The target is a STAS/SEC14 domain-containing protein.

Target sequence: MILYHTDPDSAVIEISVEGKITDHELREAIELMRGDLELNGKTRVLERIEHFTGIEPKALWTDMTLGVPLARKITRAAVVADAGWIHASMHLARFFTKAEIKAFHVNELEQARAWINA

Starting minibinder: FYHYAYYYFPELAKQLRSEAAVDAHQREAEDFFRRMEAVYARDPRIRRGLEAMREQAREQNRLHRERLRRQ

Computed backbone of the complex, before any changes:
């Protein structure tokens, strides 16, 4: 599951991921995120990932072809997850984005919120 | 974002229990990366990231195949 969270009082786009990412949910999240990035001037993202079990191959294609180009508009991103592969993936960030990206563990959510709002 | 491809190809393969499954997953990875390199043909920075991820997937799959053989 991937869900987009809207808070008009927040300058931060918030996305949550649990279990398996489906293509339908990802496309919905991308369209909402496009609105905030292009129309509402939000360029900072907090992504929380818990109990991740997989991603539909179609959703993977959607993410790489629609999500990655959209993410170029992001200036700062916090990724909150305990999964080692998330933290290991940070060494590749500079190839896909110019954004400042930082990974946090799940018990560091408050630190991540402070950092993404700074 | 890019880290889900990082999960799907280099990390997911570690859960596979047979050399045949790892080989099939590696063929899927090579096809995926070939197609993504075409999508990003005009973005040398993303292409270098895709190349790095592709090579990491190859190495992880090679090591995992060797692990399955020694079991």
């Amino acid at each position: 599951m991937i869900l987009y969270h809207t808070d008009p009082d927040s300058a931060v786009i918030e996305i949550s991921v649990e279990g398996k990412i489906t293509d339908h949910e990802l496309r919905e999240a991308i369209e909402l995120m496009r609105g905030d990035l292009e129309l509402n001037g939000k360029t900072r993202v907090l992504e929380r990932i818990e109990h991740f079990t997989g991603i539909e191959p179609k959703a993977l294609w959607t993410d790489m072809t629609l999500g990655v180009p959209l993410a170029r508009k992001i200036t700062r991103a916090a990724v909150v997850a305990d999964a080692g592969w998330i933290h290991a993936s940070m060494h590749l960030a500079r190839f896909f984005t110019k954004a400042e990206i930082k990974a946090f563990h799940v018990n560091e959510l408050e630190q991540a919120r402070a950092w993404i709002n700074a | 974002f890019y880290h889900y491809a990082y999960y799907y190809f280099p990390e997911l393969a570690k859960q596979l229990r047979s050399e045949a499954a790892v080989d099939a997953h590696q063929r899927e990875a090579e096809d995926f990366f070939r197609r993504m390199e075409a999508v990003y043909a005009r973005d040398p920075r993303i292409r270098r990231g895709l190349e790095a991820m592709r090579e990491q997937a190859r190495e992880q799959n090679r090591l995992h195949r060797e692990r399955l053989r020694r079991q």

All structures and binding effects described here are computed predictions, not experimental measurements.

## Step 1: The first residue

What does Phe1→Val do in the loop that opens the binder? Predicted binding stays about the same, so the starting design remains the parent, the best design so far on which each substitution is made.

Phe1 rests against the target's Met33 and Ala71, while the smaller valine meets target Asp63, Gly67 and Val68. Binder Tyr7 gains a hydrogen bond to the backbone of target Thr53, and binder Tyr6 leaves target His91. These exchanges may simply cancel.

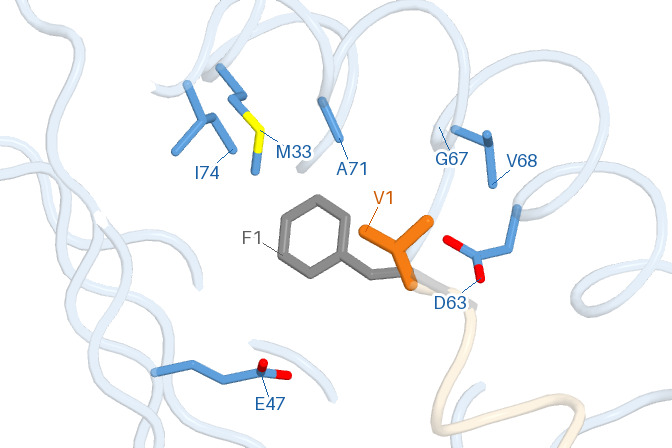
Phe1→Val, with the old side chain in gray, the new one in orange, and target residues including Met33, Asp63, Val68 and Ala71 in blue. The close-ups each come from a single predicted structure, whose polar contacts are dashed; the text counts only contacts that most of the models share.

## Step 2: Reversing a charge

How does Arg45→Asp fare in helix 3? The calculation has no clear preference, and arginine stays.

Arg45 hydrogen-bonds to the target backbone at Arg94 and Thr97, but lies close to the target's Lys98, another positive charge. Aspartate removes that likely repulsion along with the hydrogen bonds, keeping only the contact with target Phe95. The relief may be offset by the loss.

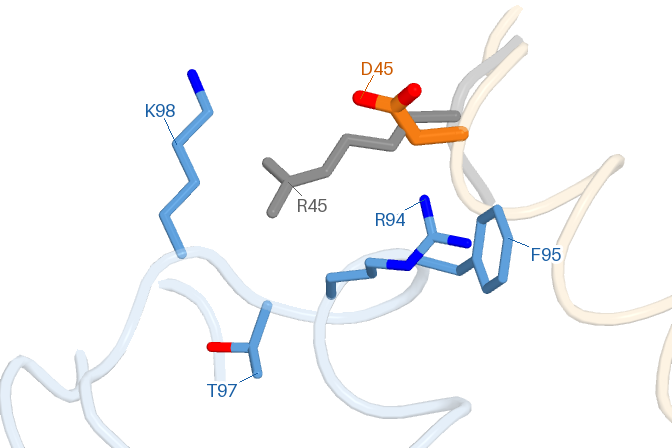
Arg45→Asp beside target Arg94, Phe95, Thr97 and Lys98.

## Step 3: A branched chain in helix 2

Does Arg35→Ile make a difference? Hardly any to modelled binding, so the parent is unchanged.

Both side chains lie against the target's Trp61. Arginine has a hydrocarbon stem that can cover an aromatic ring much as isoleucine does, which suggests that its charged tip matters little here.

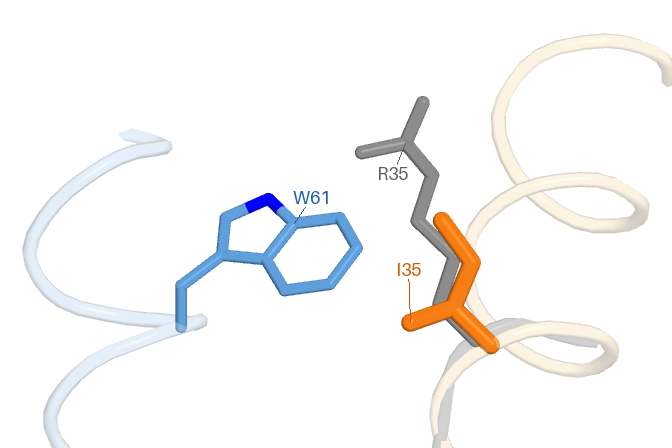
Arg35→Ile next to target Trp61.

## Step 4: The hydroxyl of Tyr4

What follows from Tyr4→Phe in helix 1? The computed result is about even, and tyrosine is kept.

Tyr4 sits among the target's Ile21, Phe52, Ile55 and Trp85 and hydrogen-bonds to its Glu47. Phenylalanine lacks the hydroxyl for that bond, but keeps the other neighbors and adds target Val17 and Ile49. Broader nonpolar packing plausibly makes up for the polar loss.

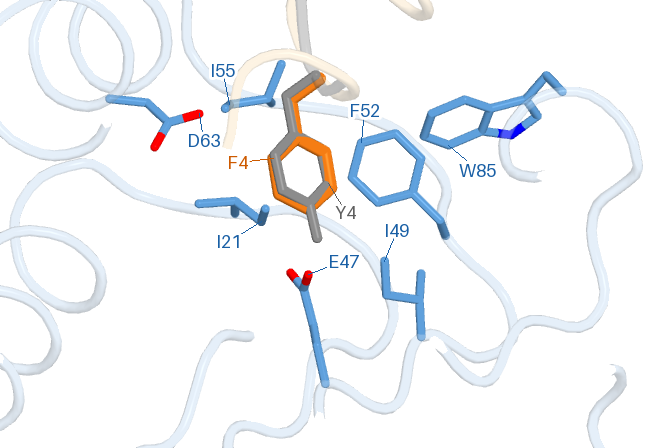
Tyr4→Phe among target Ile21, Glu47, Ile49, Phe52, Ile55 and Trp85.

## Step 5: The hydroxyl of Tyr7

And Tyr7→Phe, one turn along the same helix? It is predicted to be neutral and is not adopted.

Either ring contacts the target's Phe52, Gly54 and Trp85, and phenylalanine also touches its Thr53. The parent's hydroxyl has no hydrogen bond with the target, so there seems little to lose by removing it.

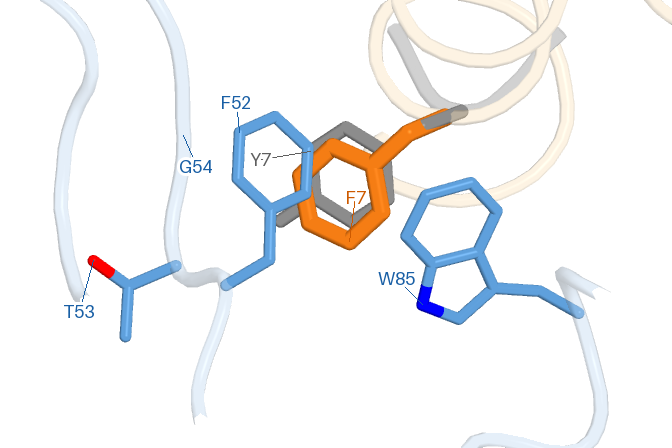
Tyr7→Phe with target Phe52, Thr53, Gly54 and Trp85.

## Step 6: Methionine at the N-terminus

What happens with Phe1→Met? This substitution is predicted to boost binding, and the variant becomes the parent.

The ring's contacts with target Met33 and Ala71 give way to a hydrogen bond from the binder's backbone to target Asp63, while binder Tyr6 loses touch with target His91. A flexible, unbranched side chain may let the terminus settle in a way that neither phenylalanine nor the branched valine allows.

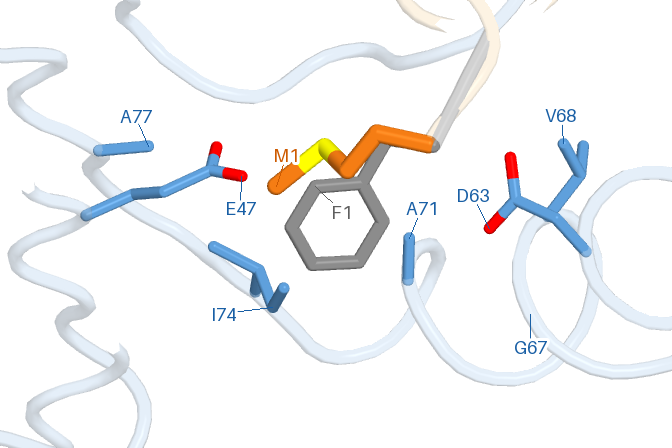
Phe1→Met near target Glu47, Asp63, Gly67, Val68 and Ala71.

## Step 7: A ring at position 46

How does helix 3 respond to Ile46→Tyr? Expected binding barely moves, and isoleucine remains.

Ile46 touches the target's Phe96. Tyrosine keeps that contact and extends to target Val68 and Arg72, while binder Ala5 picks up target Met64. Touching more of the target does not by itself make a design better.

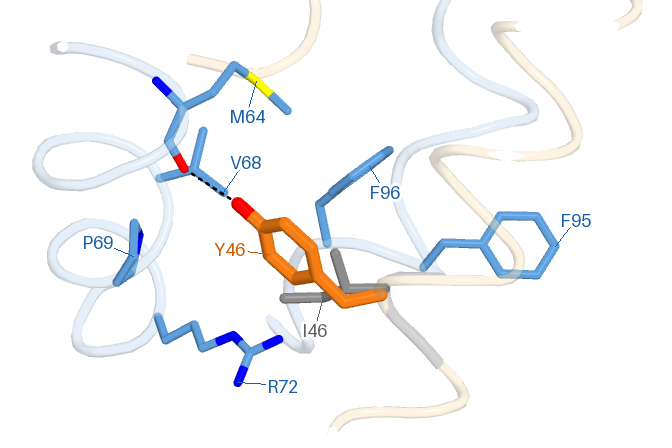
Ile46→Tyr with target Val68, Arg72, Phe95 and Phe96.

## Step 8: Moving a branch

What about Ile46→Leu, which changes shape at the same size? The calculation treats it much like the parent, which stays in place.

Leucine meets target Phe96 just as isoleucine does, though binder Tyr4 loses contact with target Asp63. Together with the tyrosine result, this suggests that various side chains can supply the nonpolar surface this spot uses.

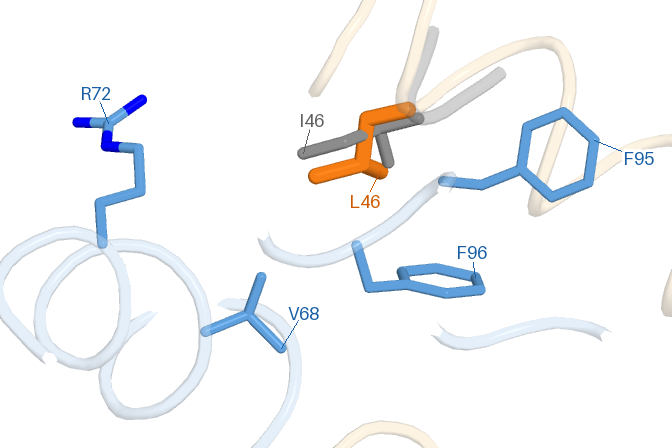
Ile46→Leu near target Val68, Arg72, Phe95 and Phe96.

## Step 9: Glutamate at position 36

What is the effect of Met36→Glu in helix 2? It is strongly disfavored by the calculation and is discarded.

Met36 lies against the target's Trp61, Met64 and Thr65, a largely nonpolar patch. The glutamate variant cannot be placed reliably on the target, so its contacts are unknown. A likely explanation is the cost of taking a carboxylate out of water with no positive partner in that patch.

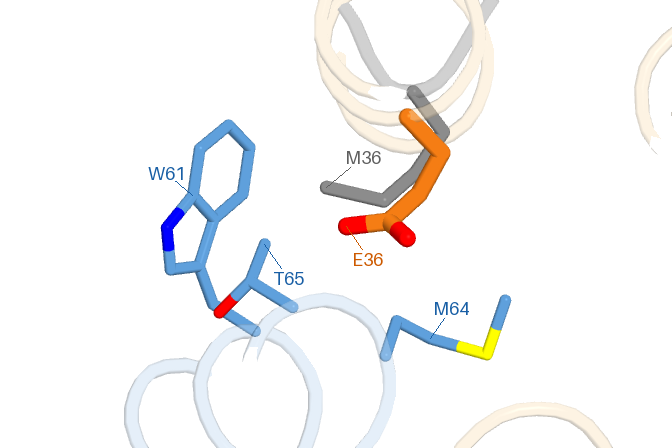
Met36→Glu, with the variant laid onto the parent's pose, beside target Trp61, Met64 and Thr65.

## Step 10: Leucine at position 6

How does Tyr6→Leu play out in helix 1? Binding is predicted to hold roughly level, and the parent keeps tyrosine.

The ring spans the target's Trp85, Ala88, Ser89 and Leu92, of which leucine reaches only Leu92. Binder Arg45 also parts from target Lys98. Since so much can go with little effect, the ring's wider reach appears dispensable.

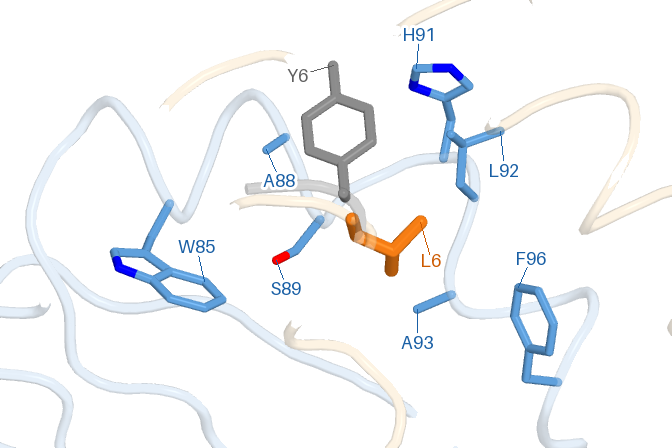
Tyr6→Leu alongside target Trp85, Ala88, Ser89 and Leu92.

## Step 11: Alanine at position 36

What is the effect of Met36→Ala? The calculation favors it, and Ala36 joins Met1 in the new parent.

Alanine keeps the contact with target Met64 and gives up those with Trp61 and Thr65. In helix 3, binder Ile46 gains a backbone-to-backbone hydrogen bond with target Phe95, and binder Leu50 reaches target Met64, although binder Arg45 leaves target Lys98. A smaller side chain may let the helices seat more closely. Unlike glutamate, alanine brings no charge to this nonpolar surface.

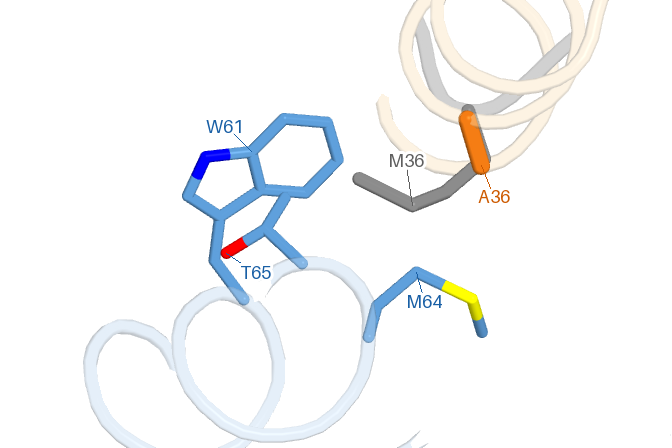
Met36→Ala facing target Trp61, Met64 and Thr65.

## Step 12: Leucine at position 32

Where does Phe32→Leu lead, one turn earlier in helix 2? It is predicted to diminish binding, so phenylalanine stays.

Phe32 covers the target's Leu60, Trp61 and Met64, and leucine no longer reaches Met64. In helix 1, binder Tyr7 and Tyr8 lose target Thr53 and Ile55, respectively. Being nonpolar is apparently not enough here, and the broad ring may also help position the neighboring helix.

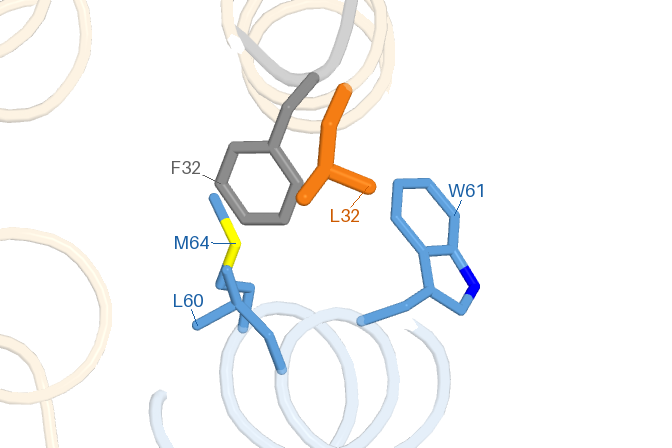
Phe32→Leu against target Leu60, Trp61 and Met64.

## Step 13: Leucine at position 4

What comes of Tyr4→Leu? This substitution is disfavored by the calculation and is left behind.

In this parent, Tyr4 touches the target's Ile21, Ile55 and Asp63 and hydrogen-bonds to its Glu47. Leucine retains the packing and adds target Phe52, but loses the bond, and binder Met1 slips away from target Met33. Phenylalanine gave up the same bond without penalty in an earlier parent, so the missing aromatic ring is the likelier problem.

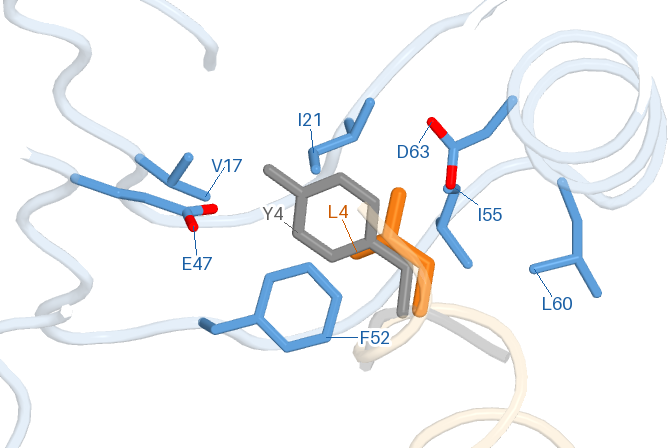
Tyr4→Leu surrounded by target Ile21, Glu47, Phe52, Ile55 and Asp63.

## Step 14: Farther along helix 3

Does His64→Arg in the binder change anything? Yes, it is predicted to boost binding, and it is carried forward with Met1 and Ala36.

Neither residue makes lasting contact with the target. Elsewhere, binder Tyr4 loses target Asp63, and binder Tyr7 loses target Thr53 and Gly54, so the contacts do not explain the gain. Arginine generally suits a helix better than histidine and might steady the binder's fold, but that is conjecture.

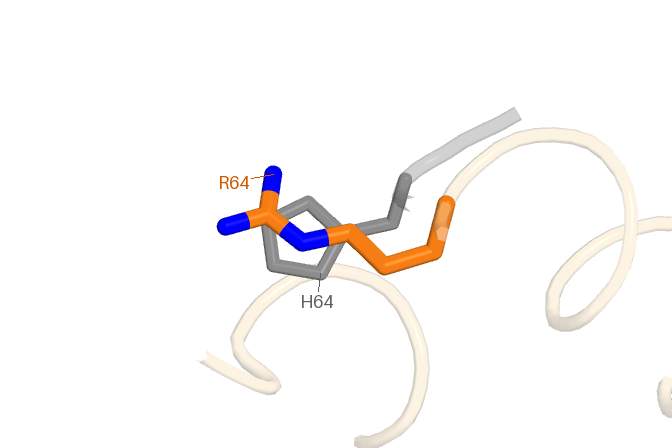
His64→Arg on the binder, with no target residue near enough to be drawn.

## Step 15: Histidine in helix 2

How does Val39→His compare with the parent? The two come out alike in predicted binding, and valine is retained.

Valine leans on the target's Trp61, whereas the more polar histidine meets the target's Thr65. Trading one neighbor for the other seems to be an even exchange.

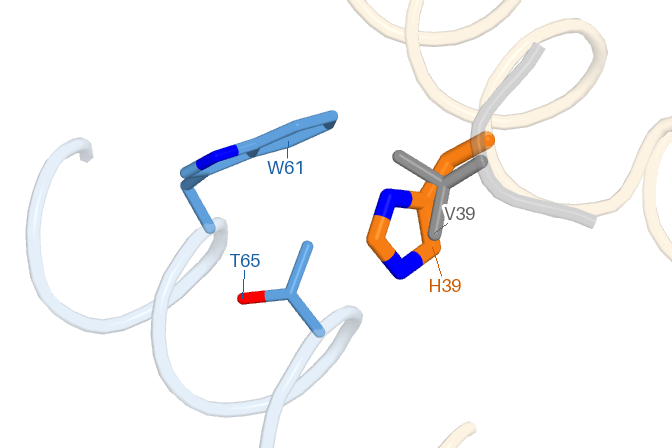
Val39→His near target Trp61 and Thr65.

## Step 16: Leucine at position 7

What does Tyr7→Leu do? It leaves computed binding essentially unchanged and is not taken up.

Leucine preserves tyrosine's contacts with target Phe52 and Trp85. Around it, binder Tyr2 gains a hydrogen bond to target Ser89, binder His3 loses target Ile86, and binder Tyr4 shifts from target Phe52 and Ile55 to Ile2 and Val17. Unlike position 4, position 7 appears to manage without a ring.

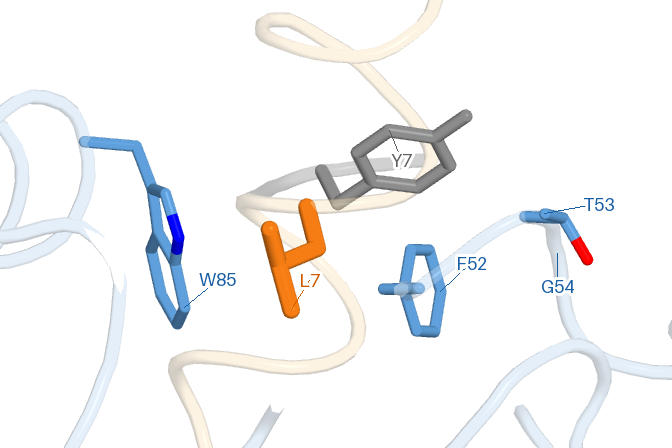
Tyr7→Leu beside target Phe52, Thr53, Gly54 and Trp85.

## Step 17: Phenylalanine in a different parent

How does Tyr4→Phe behave with Met1, Ala36 and Arg64 in the binder? Once again the calculation is indifferent, and tyrosine stays.

The hydrogen bond to target Glu47 disappears, while the ring keeps target Ile21, Phe52 and Ile55 and adds Val17, Ile49 and Trp85. Seeing a similar trade in both parents supports the idea that aromatic packing can stand in for this bond.

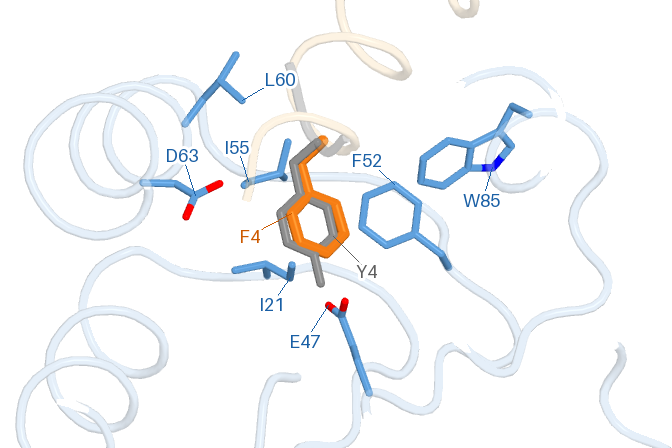
Tyr4→Phe with target Ile21, Glu47, Phe52, Ile55 and Trp85.

## What this target wants from a binder

The best design carries Phe1→Met/Met36→Ala/His64→Arg. The calculation strongly favors it over the starting design and predicts its interface with confidence.

Final sequence: MYHYAYYYFPELAKQLRSEAAVDAHQREAEDFFRRAEAVYARDPRIRRGLEAMREQAREQNRLRRERLRRQ

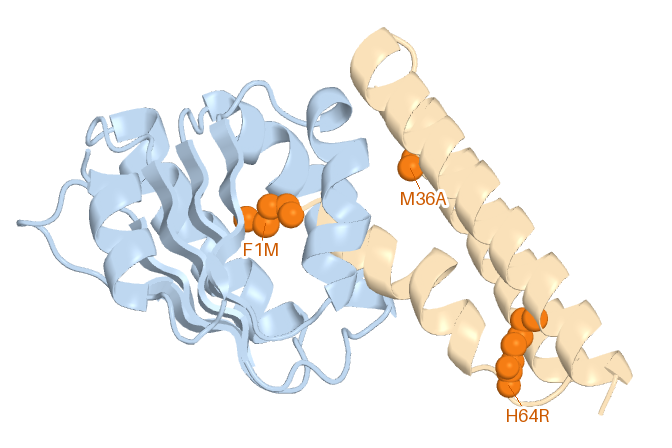
The whole final complex, with the target in pale blue, the binder in pale orange, and the side chains from Phe1→Met/Met36→Ala/His64→Arg as orange spheres.

In helix 1, the predictions favor an aromatic residue at position 4, against the target's Ile21, Phe52 and Ile55. Tyrosine and phenylalanine both serve, while leucine falls short, although it is tolerated at positions 6 and 7. Binder Tyr2 hydrogen-bonds to the backbone of target Ser89, binder His3 bonds to target Glu47, and binder Tyr8 and Phe9 cover target Leu60, but none of these was varied.

In helix 2, facing the target's Trp61 and Met64, the favored pattern is a large ring at position 32 and a small nonpolar residue at 36. Leucine at 32 and especially glutamate at 36 are predicted to diminish binding. Positions 35 and 39 seem more forgiving.

Beyond that, binder Asp43, also unvaried, forms a modelled salt bridge with target Arg72, and the binder's nonpolar Ile46, Leu50 and Met53 gather on target Phe96. Neither extra bulk at 46 nor a reversed charge at 45 brings a predicted gain. The calculation also favors methionine at binder position 1 and arginine at 64, though neither is a steady part of the final interface, so positions outside the main contact surface deserve attention too.